# Mutating a nanobody against NosA

Target, the type III export apparatus protein NosA from Vibrionaceae: MLDQMMKSLAVTLGVEDFIASNNGSYDIEVDQMSLTIRKQSSWLVWETVLPFQFEQHLNYQQEQALKHCMQLSLKTLRNAQSTLTVDHNNQLMVQGKMSMVNAAQEEFYSQLSQHVNLVAQFSDLLEHQSVNHSVNHRVWIP

Starting binder, a 113-residue nanobody: QVQLQESGGGLVQAGGSLRLSCAASGNPLSLAIMGWYRQAPGKEREFVAAINIFGGTNYADSVKGRFTISRDNAKNTVYLQMNSLKPEDTAVYYCASGRGDYWGQGTQVTVSS

The predicted pose of the binder on its target:
């Protein structure tokens, strides 16, 4: 079922078929942001690792970036199935899931669309630690 | 490398409509998030609209309900349909891709009262 959903996605995007990895997962790159999609039991799971290592000693700018990410997460809580979390390597990530039972391709696209927008916003907030640039040159606001 | 070229700007009376186009060359846009920004004289560049690869859109509050972004991957082109134009919409409009990695040269939109 994941393979068929990924075939349909490639047709919709107008790109070549996506090829599963040895473990059955799929990887897509959107503007240098990775998106991994996999089956886990009866769930479709999608995730993106963010370039932020969670550690005990954060500087002020890192702390502020994390606070802004959490505020953004709260604003999207009711609509998105993708949430900010920390993986087993203490890296910040965004993960979402949906049940494969009666899964609709349209809902899959909708959730992936929201996921990509959230990842872009989180990535911008995390990269926004330099104060020497105009905000109008460094910010995507989906 | 992506090169972006905007077109469709011009002079229009308040309440009128324009459609901007952004044609890309170099690489296909099919896996790129695309957006429109604008800059009025003496102001900072501001976000107008964005569209992701799945067709999900987002708009600045000042343009919601009046502007519509769309994409045609076969033509490697992104559009901005601007309706119910106001003098406050007067600006140079820029197309951008790659989360701001690539920008066009801009097209002037002037809305007369």
């Amino acid at each position: 079922m994941l393979d068929q959903m990924m075939k349909s996605l490639a047709v919709t995007l107008g790109v070549e078929d996506f090829i599963a990895s040895n473990n059955g997962s799929y990887d897509i790159e959107v503007d240098q942001m990775s998106l991994t999609i996999r089956k886990q039991s009866s769930w479709l799971v999608w995730e993106t690792v963010l370039p932020f290592q969670f550690e005990q000693h954060l500087n002020y700018q890192q702390e502020q970036a994390l606070k802004h990410c959490m505020q953004l997460s709260l604003k999207t809580l009711r609509n998105a199935q993708s949430t900010l979390t920390v993986d087993h390597n203490n890296q910040l990530m965004v993960q979402g899931k949906m049940s494969m039972v009666n899964a609709a391709q349209e809902e899959f696209y909708s959730q992936l669309s929201q996921h990509v927008n959230l990842v872009a916003q989180f990535s911008d907030l995390l990269e926004h630690q330099s104060v020497n640039h105009s905000v109008n040159h460094r910010v995507w606001i989906p | 490398q992506v090169q972006l070229q905007e077109s469709g700007g011009g002079l229009v009376q308040a309440g009128g409509s324009l459609r901007l186009s952004c044609a890309a060359s170099g690489n296909p846009l099919s896996l790129a998030i695309m957006g429109w920004y604008r800059q009025a004289p003496g102001k900072e560049r501001e976000f107008v609209a964005a569209i992701n690869i799945f067709g999900g859109t987002n708009y600045a509050d000042s343009v919601k309900g009046r502007f519509t972004i769309s994409r045609d991957n076969a033509k490697n082109t992104v559009y901005l349909q601007m309706n119910s134009l106001k003098p406050e919409d007067t600006a140079v409009y820029y197309c951008a891709s790659g989360r701001g990695d690539y920008w066009g040269q801009g097209t002037q939109v002037t809305v007369s009262s």

The site comprised target helices bearing L9, L13 and Y109 to E127, the stretch from E29 to M33, and a C-terminal loop around W140. Binder CDR1 lay against target V30 and D31, CDR2 against the helices, and CDR3 between target D31 and W140. Numbering is sequential along each chain and follows no antibody scheme.

All structures and binding effects here were predicted by computation, not measured. Each variant was built on and compared with the best design up to that point, called the working design.

## N58Y and R99Y

Binder N58 rested on target P142. Binder R99 packed against target D31, M33 and W140 and formed salt bridges with D124 and E127. The pair was predicted to weaken the interaction and was dropped. Binder Y58 added a hydrogen bond to target N117, but Y99 touched only target D31 and R138. Losing the charge pairing probably outweighed the gain.

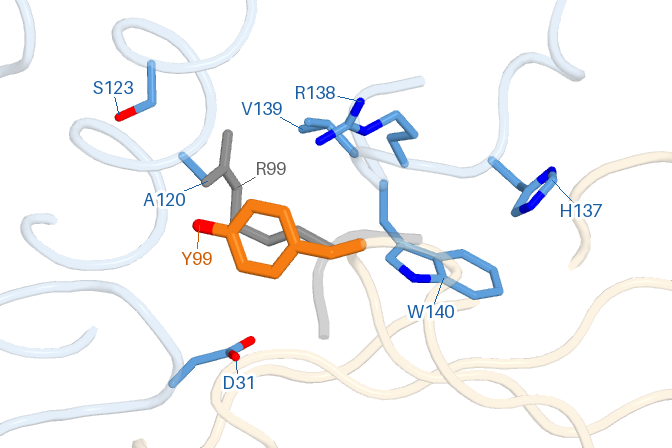
R99Y near target D31, S123 and R138, with the old side chain gray, the new one orange and target residues blue. Dashes in these pictures mark polar contacts in a single prediction; the discussion ignores those that don't recur across predictions.

## A32L and I33V

Binder A32 grazed target D31, while binder I33 packed against target V30, D31 and V116. Predicted engagement waned sharply, and neither mutation was kept. Binder L32 added nothing, and V33 retained only target D31, suggesting that valine was too short to reach the hydrophobic surface.

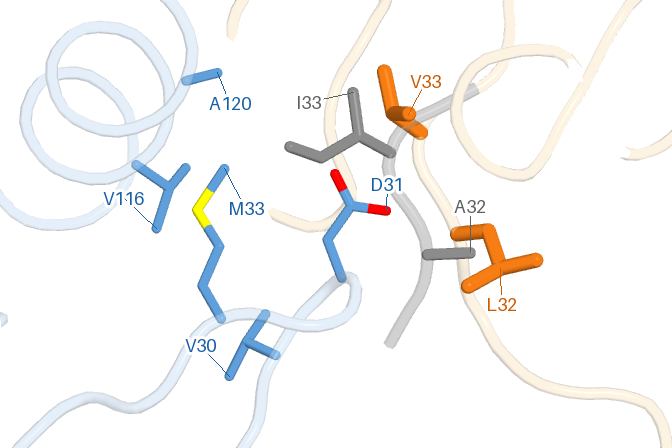
I33V and A32L near target V30, D31 and V116.

## F54V and R99W

Binder F54 sat among target L9, L35, L112, S113 and V116, and binder R99 held its salt bridges. The pair was judged likely to be highly detrimental to binding and was discarded. No reliable placement emerged, perhaps because a hydrophobic anchor and a charged one disappeared together.

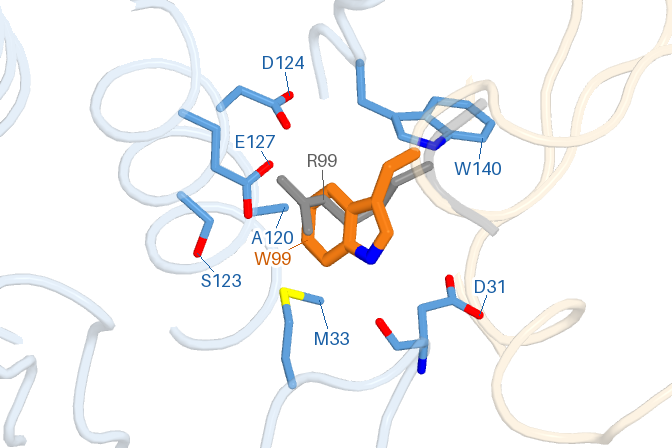
R99W, overlaid on the earlier pose, near target M33, D124 and E127.

## G98A and G100F

Binder G98 brushed target D31 and W140, and binder G100 brushed only the latter. The binder bearing both mutations was predicted to engage more tightly and became the working design. The pose shifted: binder A98 packed against target W140, and binder F100 against target D31 and Q32. Binder L29 also gained a backbone hydrogen bond with target D31. Replacing glycines may have added packing and steadied CDR3, though neither mutation was tested alone.

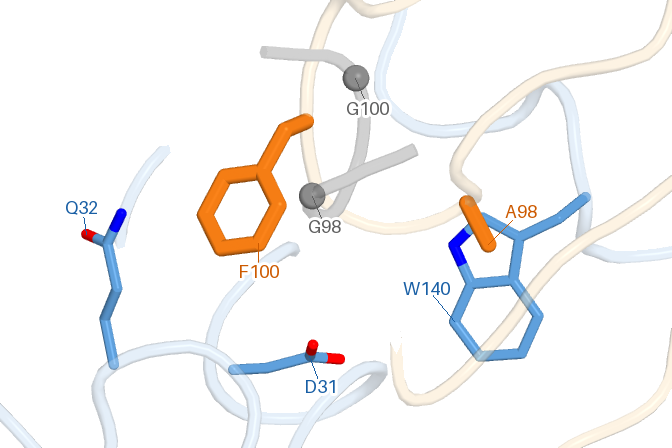
G100F and G98A near target D31, Q32 and W140.

## N27H and P28R

Binder N27 skimmed target V15, and binder P28 rested on it. The variant was expected to lose much of its affinity and was dropped. Its docking was uncertain. The proline may have shaped CDR1, and arginine would be a poor partner for valine.

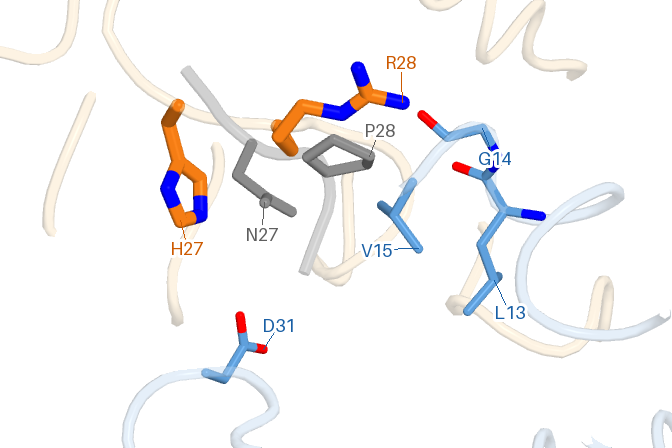
P28R and N27H, overlaid on the earlier pose, near target L13, G14 and V15.

## L29I, I53M, F54H and F100H

Binder L29 touched target V15 and F18, and binder I53 touched target L13. Binder F54 occupied the patch around target L9 and L112, while binder F100 lay on target D31 and Q32. Together the mutations made modelled binding far worse and were set aside. No dependable pose resulted. Polar histidine in the leucine-rich patch was one plausible cause among several.

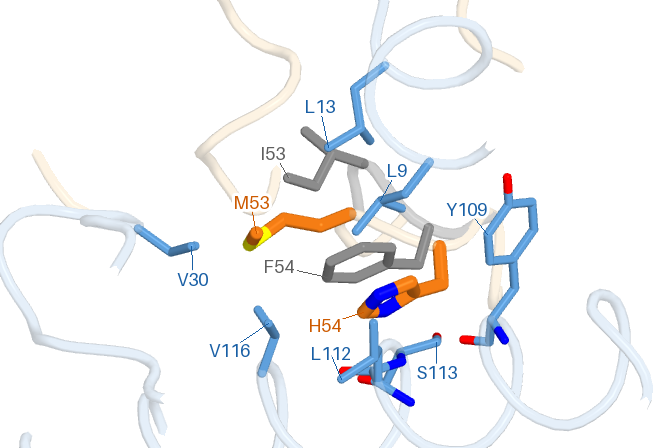
F54H and I53M, overlaid on the earlier pose, near target L9, L13 and L112.

## L29A, L31F, A98N and F100M

Binder L29 packed against target V15 and F18, and the binder L31 backbone bonded to target D31. Binder A98 and F100 touched target W140 and D31/Q32, respectively. This set greatly weakened the predicted interaction and was not kept. Binder N98 hydrogen-bonded to target D31, and binder M100 reached target H137, R138 and W140. However, binder A29 lost stable contact and F31 made little, so a loosened CDR1 may have been responsible.

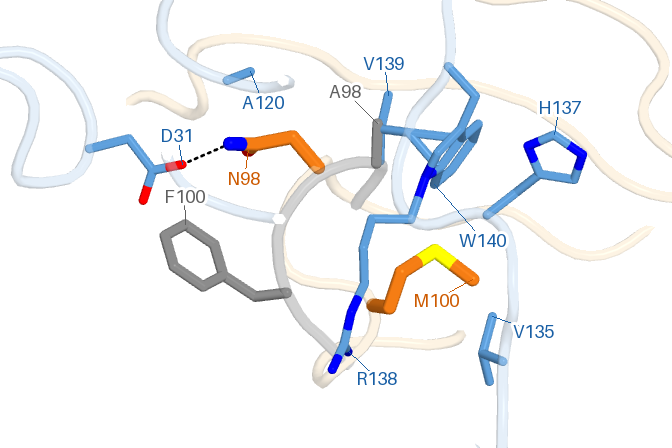
F100M and A98N near target D31, R138 and W140, with the old binder overlaid on the new pose.

## S30R, L31N, A98N and F100L

Binder S30 grazed target D31, with binder L31, A98 and F100 placed as before. Computed engagement waned, and the working design stood. Binder N31 hydrogen-bonded to the target E29 backbone and binder N98 to target D31. Binder R30 found no lasting partner, L100 kept only target Q32, and binder A32 lost its bond to target D31. The new hydrogen bonds may not have repaid the cost of shedding water.

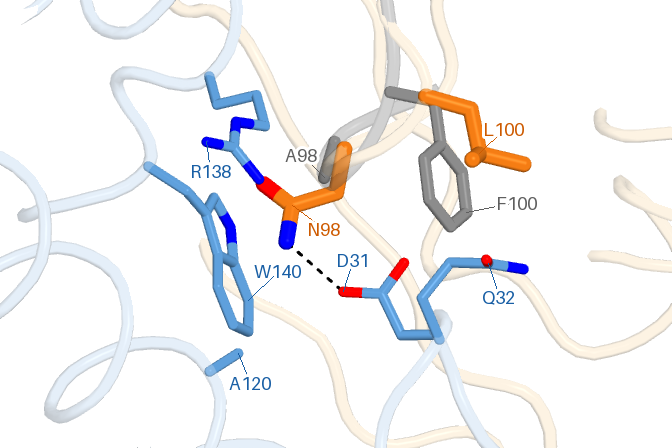
A98N and F100L near target D31, Q32 and W140, with the old binder overlaid on the new pose.

## L29R, I33Q, G55Q and G56Q

Binder L29 lay on target V15 and F18, and binder I33 on target V116 and W140. Binder G55 bordered target S113, to which the binder G56 backbone hydrogen-bonded. The set was predicted to be strongly detrimental and was discarded. The binder could not be placed reliably, plausibly because polar side chains now faced hydrophobic surfaces.

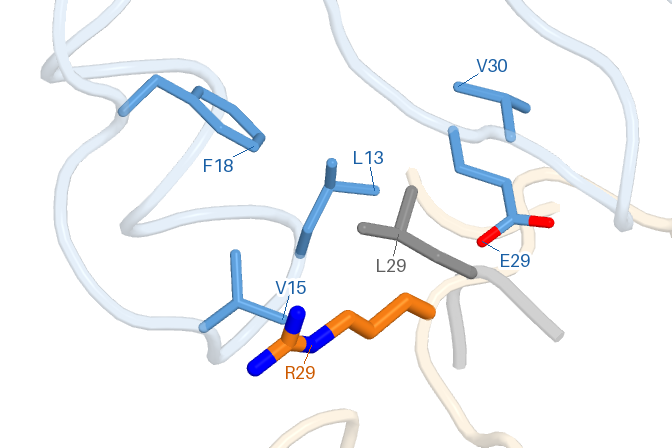
L29R near target L13, V15 and F18.

## G56D, T57A, F100G and Y102F

Binder G56 bonded to target S113 through its backbone, and binder F100 covered target D31 and Q32. Binder T57 and Y102 had no consistent contacts. The variant was modelled as engaging more tightly and became the working design. Binder D56 hydrogen-bonded to target S113, while A57, G100 and F102 made no stable contact. Binder F47 gained target V139, and binder F54 traded target V116 for Y109. The aspartate may have helped by accepting a bond from the serine hydroxyl, but its effect was not isolated. Phenylalanine at binder position 100 appeared dispensable.

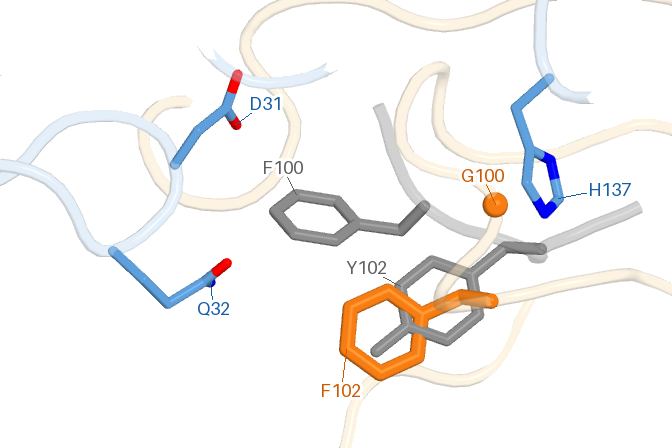
F100G and Y102F near target D31, Q32 and H137.

## A32K and A50V

The binder A32 backbone hydrogen-bonded to target D31, and binder A50 had no regular partner. The variant was expected to gain affinity and was adopted as the working design. Binder K32 packed against target D31, and binder V50 lightly met target R138 to W140. Binder N52 picked up target V116 as binder I33 lost it. A positive charge beside the aspartate may have helped, although no salt bridge appeared and the valine could also have contributed.

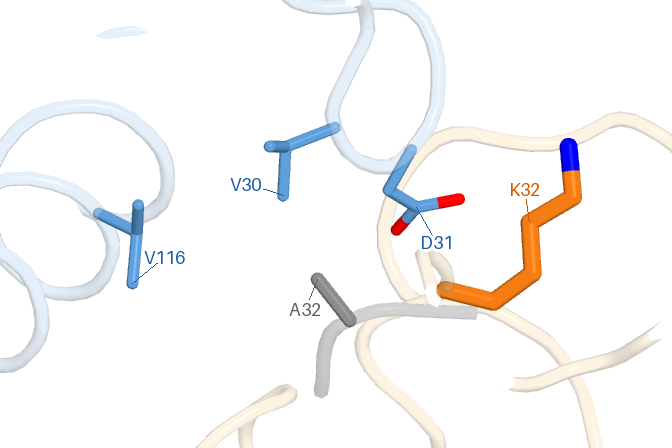
A32K near target V30, D31 and V116.

## N52H and A98D

Binder N52 hydrogen-bonded to target S113 and N117, and the binder A98 backbone to target D31 and R138. The mutations made predicted binding far worse and were dropped. No trustworthy pose was found. Histidine may have disrupted the asparagine's bonds, and the new aspartate may have repelled target D31.

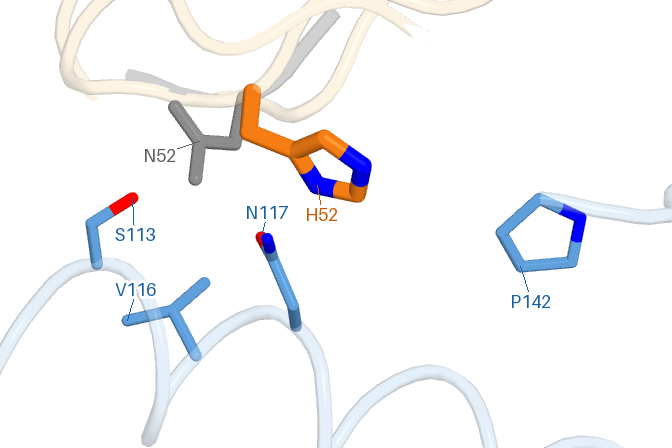
N52H near target S113, V116 and N117.

## I33N and R99Q

Binder I33 packed against target V30 and D31. Binder R99 lay along target D31, M33 and S123 and paired with E127. The mutations severely weakened the computed interaction and were not kept. Binder N33 added a hydrogen bond to target D31 but lost V30, and binder Q99 retained only target D31. Neutral amides apparently could not replace hydrophobic packing and a salt bridge.

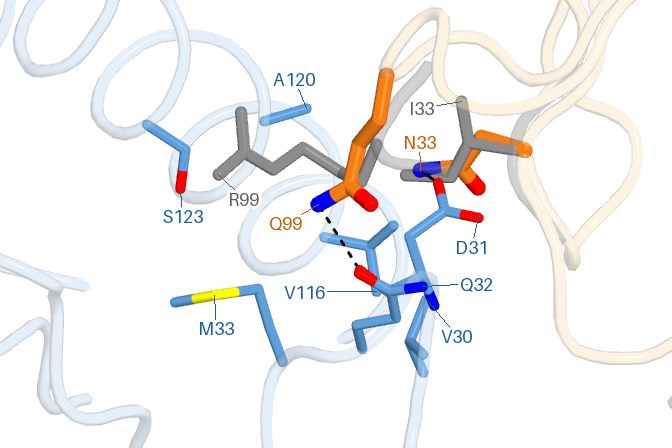
R99Q and I33N near target V30, D31, M33 and S123.

## F54V and Y59H

Binder F54 nestled among target L9, L13, Y109, L112 and S113, whereas binder Y59 only skirted target W140. Predicted engagement fell steeply, and the variant was discarded. Binder V54 reached only target L112 and S113, H59 made no stable contact, and binder F47 lost target R138 and W140. An underfilled hydrophobic patch seemed the likeliest cause.

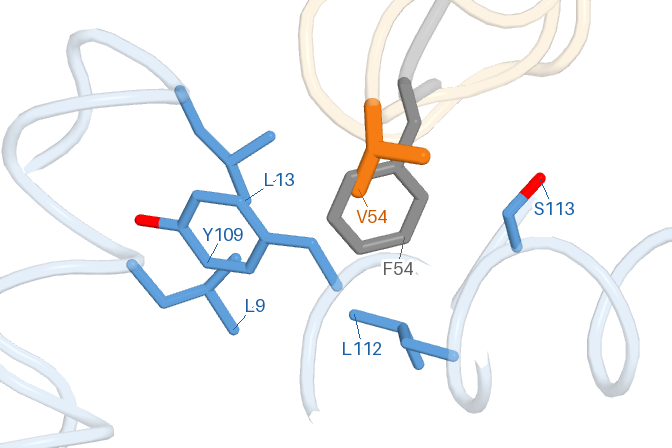
F54V near target L9, L13, Y109 and L112.

## L31V and A98L

Binder L31 and A98 both bonded to target D31 through their backbones, and the latter also to target R138. The pair was judged likely to harm binding greatly and was dropped. Those bonds survived, while binder V31 gained target L13 and binder L98 packed against target R138 and V139. Binder F47, N52 and F54 lost some packing, but the contacts did not clearly explain so large a decline.

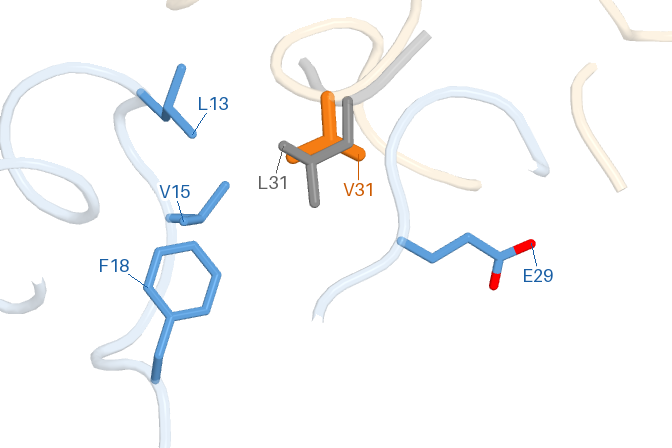
L31V near target L13, V15 and F18.

## I33D and I53M

Binder I33 touched target V30 and D31, and binder I53 touched target L13 and V30. The variant was predicted to engage far less tightly and was set aside. Its position on the target was unresolved. Aspartate probably suited neither the hydrophobic valine nor the like charge of target D31.

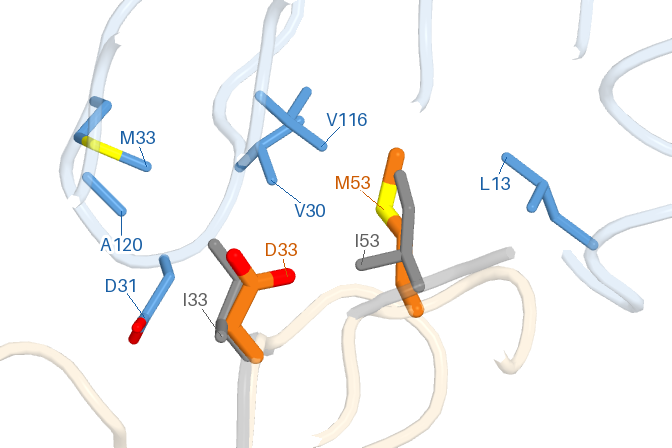
I33D and I53M, overlaid on the earlier pose, near target L13, V30 and D31.

## L31H, I33G, I53V and Y59L

Binder L31 bonded to the target D31 backbone, both binder isoleucines flanked target V30, and binder Y59 grazed target W140. The variant was expected to lose substantial affinity and was not kept. The pose moved, and binder H31 reached target V15. Binder G33 kept only a backbone bond, V53 lost target L13, and binder L59 had no stable partner. Binder Y37 and F47 also lost target R138. Shrinking both isoleucines may have unseated the binder.

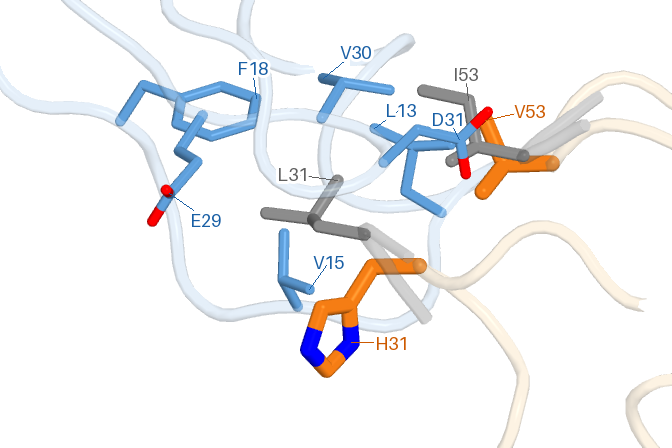
L31H and I53V near target L13, V15, V30 and D31.

## F54Y and R99Y

Binder F54 filled the patch around target L9 and L112, and binder R99 paired with target E127. The mutations made modelled binding far worse and were discarded. No credible pose emerged. The salt bridge was no longer possible, and a hydroxyl may have been unwelcome among the leucines.

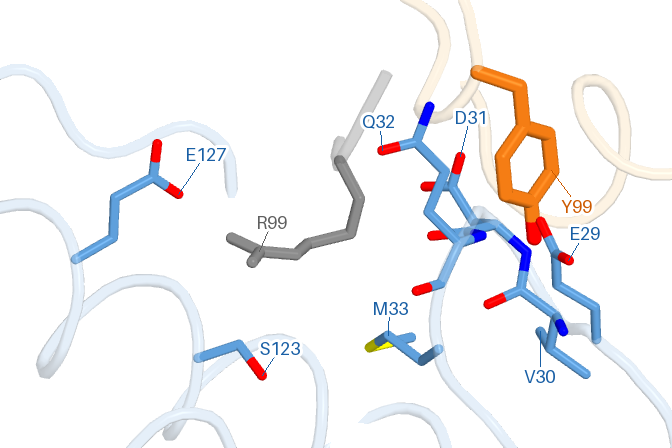
R99Y, overlaid on the earlier pose, near target D31, M33 and E127.

## The resulting design

The best design overall was the A32K and A50V variant, which also carried G56D, T57A, G98A and Y102F, with position 100 back at glycine. It was predicted to bind far better than the starting nanobody, with a confidently modelled interface.

Final sequence: QVQLQESGGGLVQAGGSLRLSCAASGNPLSLKIMGWYRQAPGKEREFVAVINIFGDANYADSVKGRFTISRDNAKNTVYLQMNSLKPEDTAVYYCASARGDFWGQGTQVTVSS

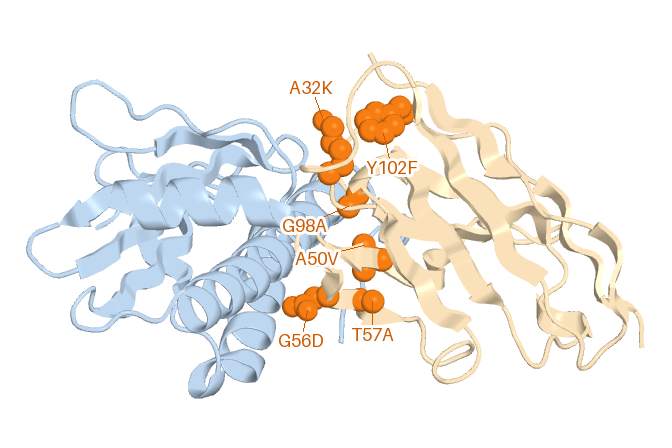
The final complex, with the target pale blue, the binder pale orange and side chains that differ from the start as orange spheres.

## What NosA wants from a binder

Every variant combined mutations, so individual preferences remained inferences. The predictions favored phenylalanine at binder position 54, against target L9, L13, Y109 and L112, and isoleucines at binder positions 33 and 53, around target V30. They also favored binder R99, long and positive enough to cross target M33 and pair with E127. Every variant that replaced any of these fared worse.

Compact polar side chains, binder N52 and D56, suited the target helix around S113 and N117. Target D31 was held largely by backbone hydrogen bonds from CDR1 and CDR3, with binder K32 alongside and a small alanine at binder position 98. The aromatic framework residues Y37, F47 and W103 of the binder supported the target loop at R138 to W140.

The predictions argued against shrinking the hydrophobic anchors or making them polar, placing acidic side chains beside target D31, and giving up the arginine's salt bridge. New contacts elsewhere did not make up for losing these anchors.